Scientist: Which surface of the target, the Fe-S cluster assembly protein HesB from Thermomonosporaceae, does this 78-residue minibinder cover?
Target: MNTTDLPLPDLDVPGGDLAFVLGVLFNQRVRAELAWSAPGRLADRHGGLDVATLADADPARLQEMMRRPPAVHPFAATMAARVIGVCARLQAEHGGRAAALWDDHPSAEVLAQRLTTLPGIGVHKANVAVALLRDHYGLPLADGGSFTARALAACPRLRQVLMT
Starting binder: DEFFFFSDDFDDEEREALKEDVVEAVVRLVGNHRLVEMLKDPDKLEIFKDIIDKYLDTGPMDEEILKKLFEEFIRRMQ

Predicted structure:
Amino acid sequence: MNTTDLPLPDLDVPGGDLAFVLGVLFNQRVRAELAWSAPGRLADRHGGLDVATLADADPARLQEMMRRPPAVHPFAATMAARVIGVCARLQAEHGGRAAALWDDHPSAEVLAQRLTTLPGIGVHKANVAVALLRDHYGLPLADGGSFTARALAACPRLRQVLMT
Amino acid sequence: DEFFFFSDDFDDEEREALKEDVVEAVVRLVGNHRLVEMLKDPDKLEIFKDIIDKYLDTGPMDEEILKKLFEEFIRRMQ
């Protein structure tokens, strides 16, 4: 049986970069298939994934939108607040673009540092994000091998989607 | 066999917020009037949160687990 069809976003389509960051954020206490499909489900309910719009979203409206069955995430209020906070940080510090986190070709360590400044993204989520960007999406991240090793130690199934 | 990650860095306040989210997720999933009425009692709500707390670190919070949380709570109320 092939279990490698995680719905990882296409970074090259509009909103794909934000969908990736949100997939990392949502990858908490849910199956990976839910976490990686959740940004698209949010986009369907919200009318797209736009940094500026989500940064200004009404928290009560967004959490209700995420909470309606089938829920976008079981931690709907927490994740709604984090979505708004992530988008607010991207707006304030990264020109309103999730891709700005990586498209200036930082080292893996600098990228991980940027990711961990985002609300709800700690070291473990950042390790996974760096590993995916490096070894699934092919970004040229210097000194990224240790991030891939740590991500695989924490989640061996990740090997199914990495180009190692 | 689960493909998930859990941050060890959340504090007690964040953990409490996660339990409150799960309470609402179960209420919305099950749609049971009896559950809603029971949870108006703060002591019963606290029992339900204790059940949830047991599961927060053991696996993914999918629909199967949410239904098990409801079933365990109902069993304790008998």
């Amino acid at each position: 049986m092939n279990t490698t069809d995680l719905p990882l976003p296409d970074l090259d389509v509009p909103g794909g970069d934000l969908a990736f960051v949100l997939g990392v954020l949502f990858n908490q206490r849910v199956r990976a298939e839910l976490a990686w499909s959740a940004p698209g489900r949010l986009a369907d309910r919200h009318g797209g994934l736009d940094v500026a719009t989500l940064a200004d979203a009404d928290p009560a409206r967004l959490q209700e939108m995420m909470r309606r069955p089938p829920a976008v995430h079981p931690f709907a209020a927490t994740m709604a607040a984090r979505v708004i906070g992530v988008c607010a940080r991207l707006q304030a510090e990264h020109g309103g673009r999730a891709a700005a986190l990586w498209d200036d070709h930082p080292s893996a360590e600098v990228l991980a540092q940027r990711l961990t400044t985002l609300p709800g993204i700690g070291v473990h989520k950042a390790n996974v994000a760096v590993a995916l960007l490096r070894d699934h999406y092919g970004l040229p991240l210097a000194d990224g091998g240790s991030f891939t090793a740590r991500a695989l130690a924490a989640c061996p199934r990740l090997r199914q989607v990495l180009m190692t | 066999d689960e493909f998930f990650f859990f941050s060890d860095d959340f504090d007690d306040e964040e953990r409490e917020a996660l339990k409150e989210d799960v309470v609402e997720a179960v209420v919305r999933l099950v749609g049971n009037h009896r559950l809603v009425e029971m949870l108006k009692d703060p002591d019963k709500l606290e029992i339900f949160k204790d059940i949830i707390d047991k599961y927060l670190d053991t696996g993914p919070m999918d629909e199967e687990i949410l239904k098990k949380l409801f079933e365990e709570f109902i069993r304790r109320m008998q």

Colleague: It covers loops and neighboring helices around the target's N27–A32, R67–R82, V128 and C155. All structures and binding outcomes here are computed, not measured.

Scientist: What does the first step, E14Y+L18F in the binder's first helix, do?

Colleague: It is predicted to weaken binding. Y14 rests against the target's R82 but loses E14's salt bridge to it. F18 keeps leucine's contacts with target F75 and T78 and adds Q28. The lost charge pair may outweigh that gain.

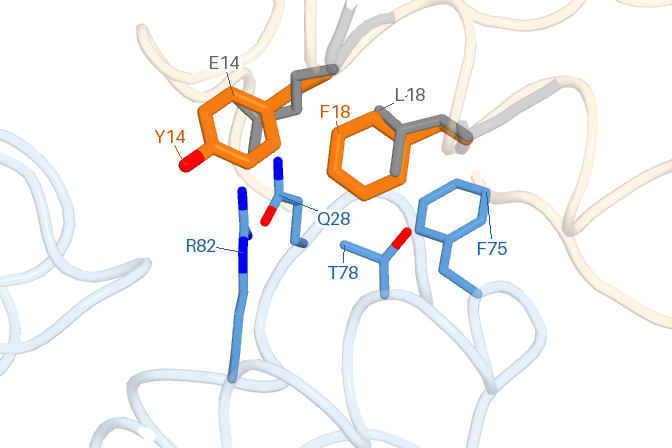
L18F and E14Y near target Q28, F75, T78 and R82, with old side chains gray, new ones orange and target residues blue. The close-ups each come from a single predicted structure, whose polar contacts are dashed; only those that persist from model to model count as bonds in the text.

Scientist: And F4E+R28E?

Colleague: Binding is predicted to strengthen, making this the running best. Binder R28, in the first helix, forms a salt bridge with target E64 but sits near the positive R67. E28 gives up that bridge and still touches R67 and P69, plausibly relieving repulsion. Loop position 4 only grazes the target either way, while binder D8 gains a hydrogen bond to target V123's backbone.

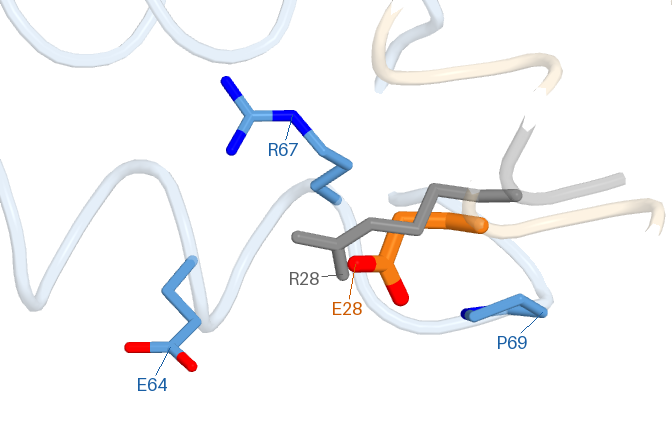
R28E beside target E64, R67 and P69.

Scientist: Building on that, E28Q+L29R?

Colleague: The pair is predicted to weaken binding. Q28 keeps the same neighbors, and binder R29 loses leucine's faint touch on target P69. Removing a negative charge and adding a positive one near target R67 may be unfavorable.

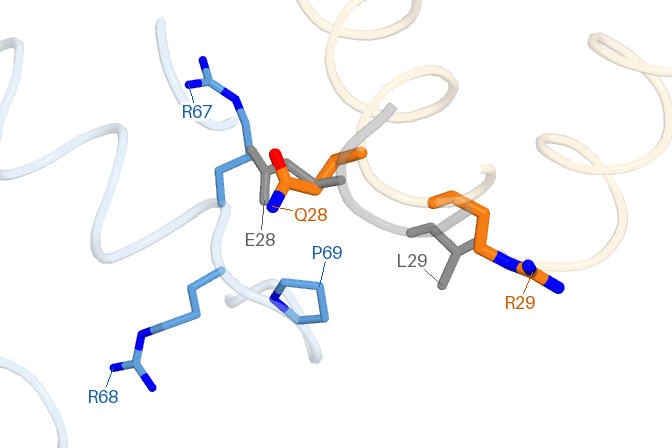
E28Q and L29R near target R67, R68 and P69.

Scientist: What about D21M+L29F?

Colleague: It is predicted to weaken binding greatly, with no reliable placement of the binder. In the running best, D21 in the first helix lies against target F75 and A77, hydrogen-bonding to T78 and the backbone of A77 and T78. Methionine cannot replicate those bonds, a likelier cause than the change at peripheral binder L29.

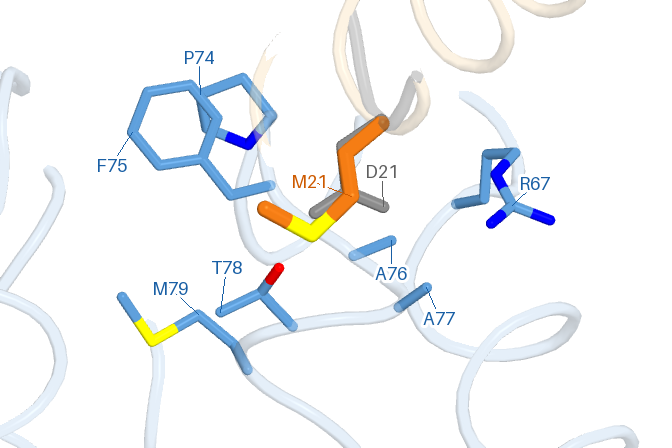
D21M laid onto the earlier design's pose, by target R67 and P74–M79.

Scientist: How does F6W+D21K fare?

Colleague: This is predicted to weaken binding severely, leaving the complex uncertain. Binder loop residue F6 nestles among target N27, K125, V128 and C155, where tryptophan may be too bulky. Lysine also reverses D21's charge, so either mutation could be responsible.

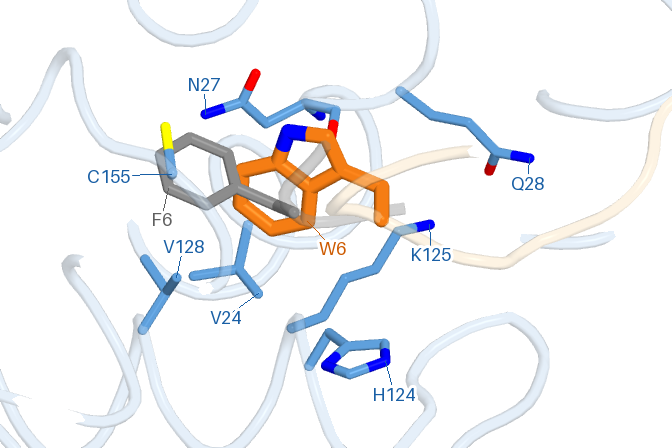
F6W among target N27, K125, V128 and C155.

Scientist: And D8W+A25K?

Colleague: Binding is predicted to weaken sharply, and no trustworthy arrangement emerges. Binder loop residue D8 hydrogen-bonds to the target's G122–H124 backbone, which tryptophan probably cannot match. Binder A25 only skims target R67 and P74, and lysine there could bring crowding and repulsion.

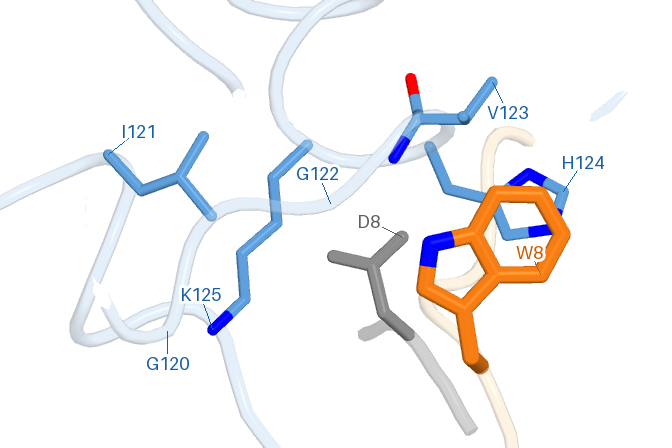
D8W laid onto the earlier design's pose, by target G120–K125.

Scientist: What happens with F10E+D21L?

Colleague: It is predicted to weaken binding greatly, and the binder's position is unresolved. Binder loop residue F10 merely brushes target Q28, so suspicion falls on leucine, which is near aspartate in size but has no side-chain oxygens to accept hydrogen bonds.

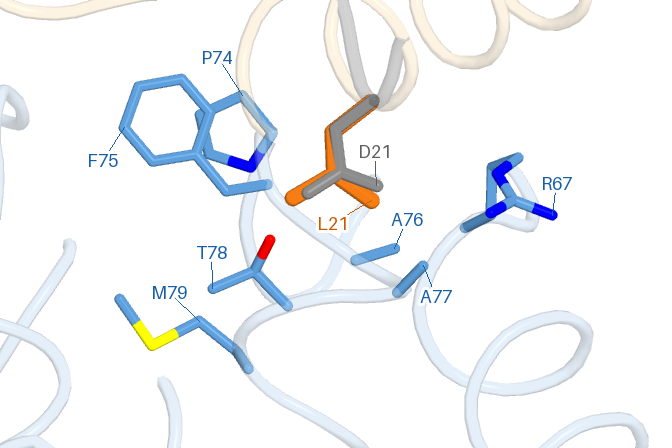
D21L laid onto the earlier design's pose, by target R67 and P74–M79.

Scientist: What of L18M+E24D, both in the first helix?

Colleague: They are predicted to strengthen binding and join the running best. M18 keeps target F75 and trades T78 for Q28. Where E24 only touches target R67, the shorter D24 also forms a salt bridge, a plausible source of the gain, though the mutations come together. Binder F10 now meets target R29, while binder S7 loses its hydrogen bond there.

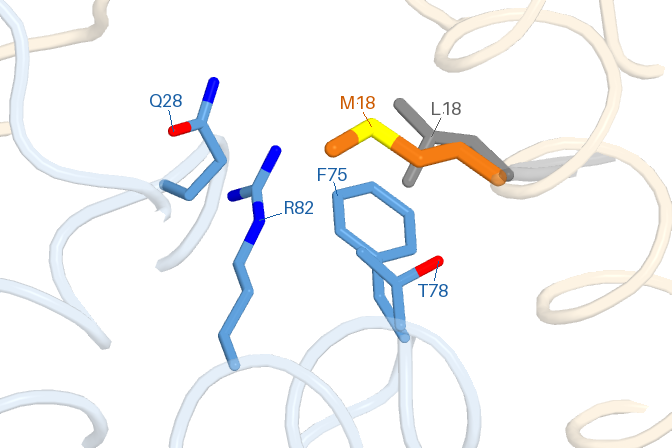
L18M near target Q28, F75, T78 and R82.

Scientist: And E2P+F5L, in the opening loop?

Colleague: Predicted binding is essentially unchanged, so the running best stays. P2 retains the backbone hydrogen bond to target R157. L5 keeps target L158 and exchanges L6 and A32 for C155, suggesting that a smaller hydrophobic residue can serve here.

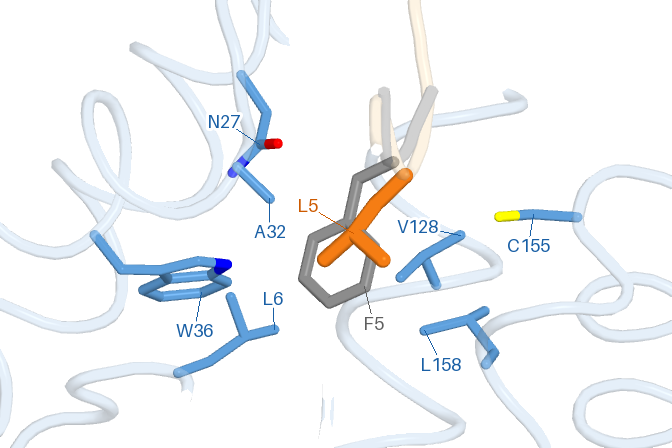
F5L near target L6, A32, C155 and L158.

Scientist: What does E4A+E63R do?

Colleague: It is predicted to weaken binding. In the running best, E4 now forms a salt bridge with target R29, whereas alanine makes no lasting contact. Binder R63, in the fourth helix, loses glutamate's slight touch on target P70. The missing bridge may explain the decline, along with lost contacts from binder D8 and F10.

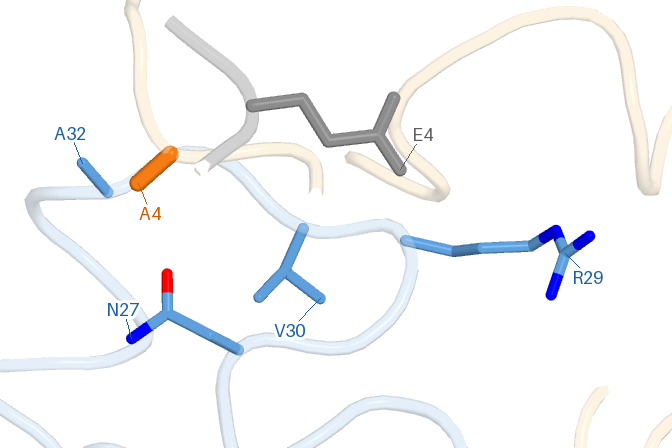
E4A near target N27, R29, V30 and A32.

Scientist: How about E4Y+M61K?

Colleague: Binding is predicted to weaken substantially. Y4 abandons the bridge to target R29 and leans on R31. In the binder's later loop, K61 keeps methionine's backbone bond to R29 and contact with P74, and adds F75. Putting a charge against those nonpolar target residues may be costly.

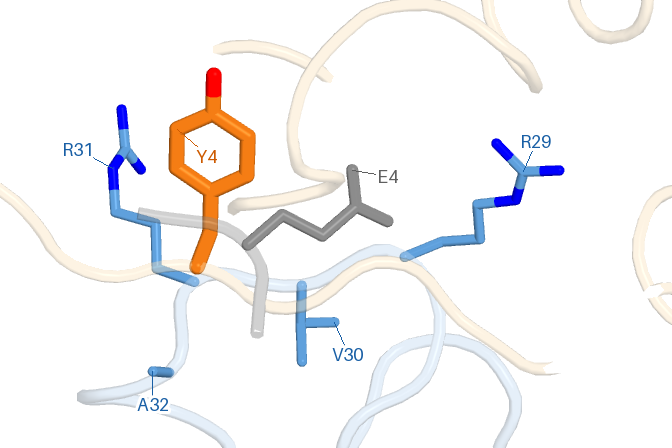
E4Y beside target R29–A32.

Scientist: And D1E+D21E?

Colleague: They are predicted to weaken binding greatly. Binder D1 has no stable contact, and E1 just reaches target R157. E21 keeps aspartate's contacts and adds backbone bonds to target A76 and A77, but binder D24 loses its bridge to R67 and M18 loses Q28. The longer side chain may displace the helix.

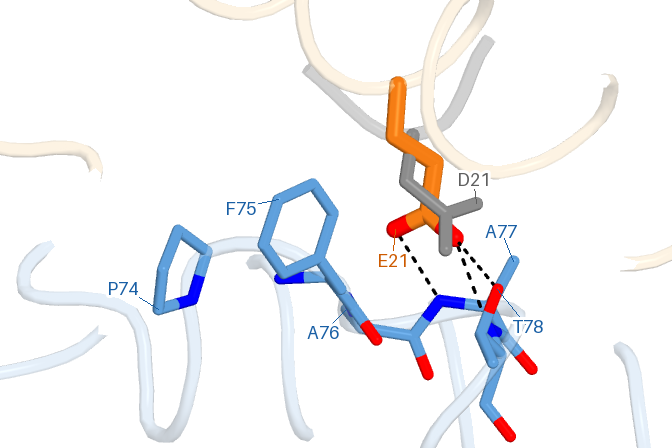
D21E against target P74–T78.

Scientist: What comes of F10I+L56F?

Colleague: This is predicted to strengthen binding and becomes the running best. I10 leaves target R29 and only grazes Q28. F56, in the third helix, keeps leucine's backbone bond to R29 and contact with target F75, while binder M18 gains T78. Aromatic rings may fit together better, but the contacts do not settle which mutation helps.

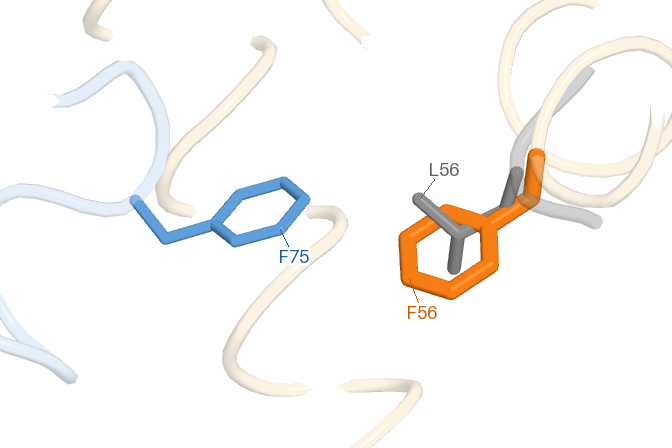
L56F beside target F75.

Scientist: And D8I+P60W?

Colleague: The pair is predicted to weaken binding sharply. I8 touches only target H124, losing D8's hydrogen bonds to Q28 and the G122–K125 backbone. Binder loop residue W60 keeps proline's contacts with target V30 and R31, so the lost bonds seem the likelier cause.

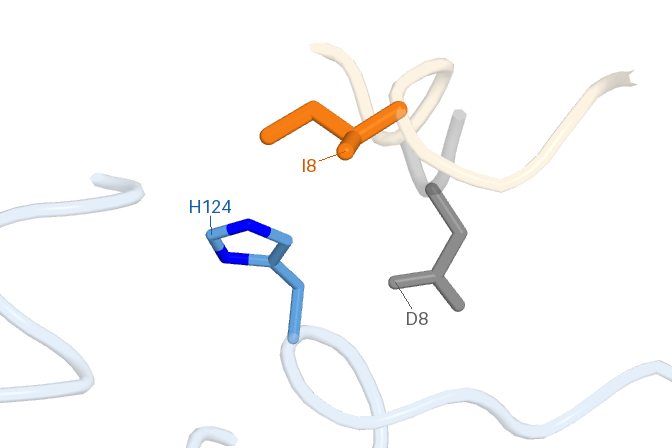
D8I beside target H124, with the old binder laid onto the new pose.

Scientist: What about D21Q+V22Y?

Colleague: Binding is predicted to weaken greatly. Q21 preserves aspartate's hydrogen bonds and adds one to target A77, and Y22, like valine, touches target F75. Yet binder S7, D8 and M18 lose contacts. Added bulk or lost charge may unsettle the fit, though the local contacts do not explain so large a drop.

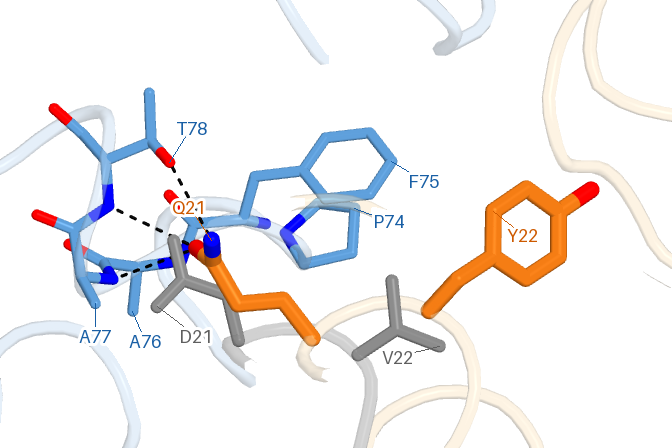
D21Q and V22Y against target P74–T78.

Scientist: Which design is best overall?

Colleague: The one carrying F4E+R28E, L18M+E24D and F10I+L56F. It is predicted to bind far more strongly than the start, with a confidently modelled interface.
Final binder: DEFEFFSDDIDDEEREAMKEDVVDAVVELVGNHRLVEMLKDPDKLEIFKDIIDKYFDTGPMDEEILKKLFEEFIRRMQ

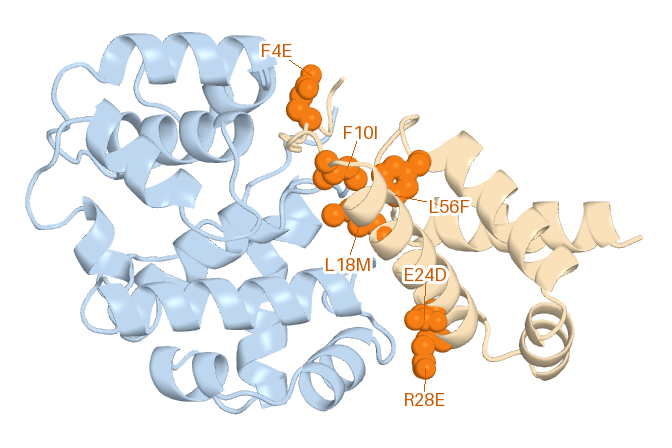
The final complex, target pale blue and binder pale orange, with side chains that differ from the start as orange spheres.

Scientist: So what does this target want from a binder?

Colleague: The predictions favor aspartate at binder positions 8 and 21, its short, charged side chain apparently suiting the target's G122–K125 backbone and T78. Every replacement, even glutamate at 21, comes with a large predicted loss, though always alongside another mutation.

They also favor acidic residues facing the target's arginines: binder E14 at R82, D24 and E28 near R67, and D62 at R31. Binder E4 may help too, although its bridge to R29 is absent from the final model. Nonpolar binder residues M18, V22, F56 and M61 cover target F75, while F6 lies against V128.

The predictions argue against replacing either key aspartate and, more tentatively, against removing those acids, adding positive charge near target R67 or P74, or enlarging binder F6.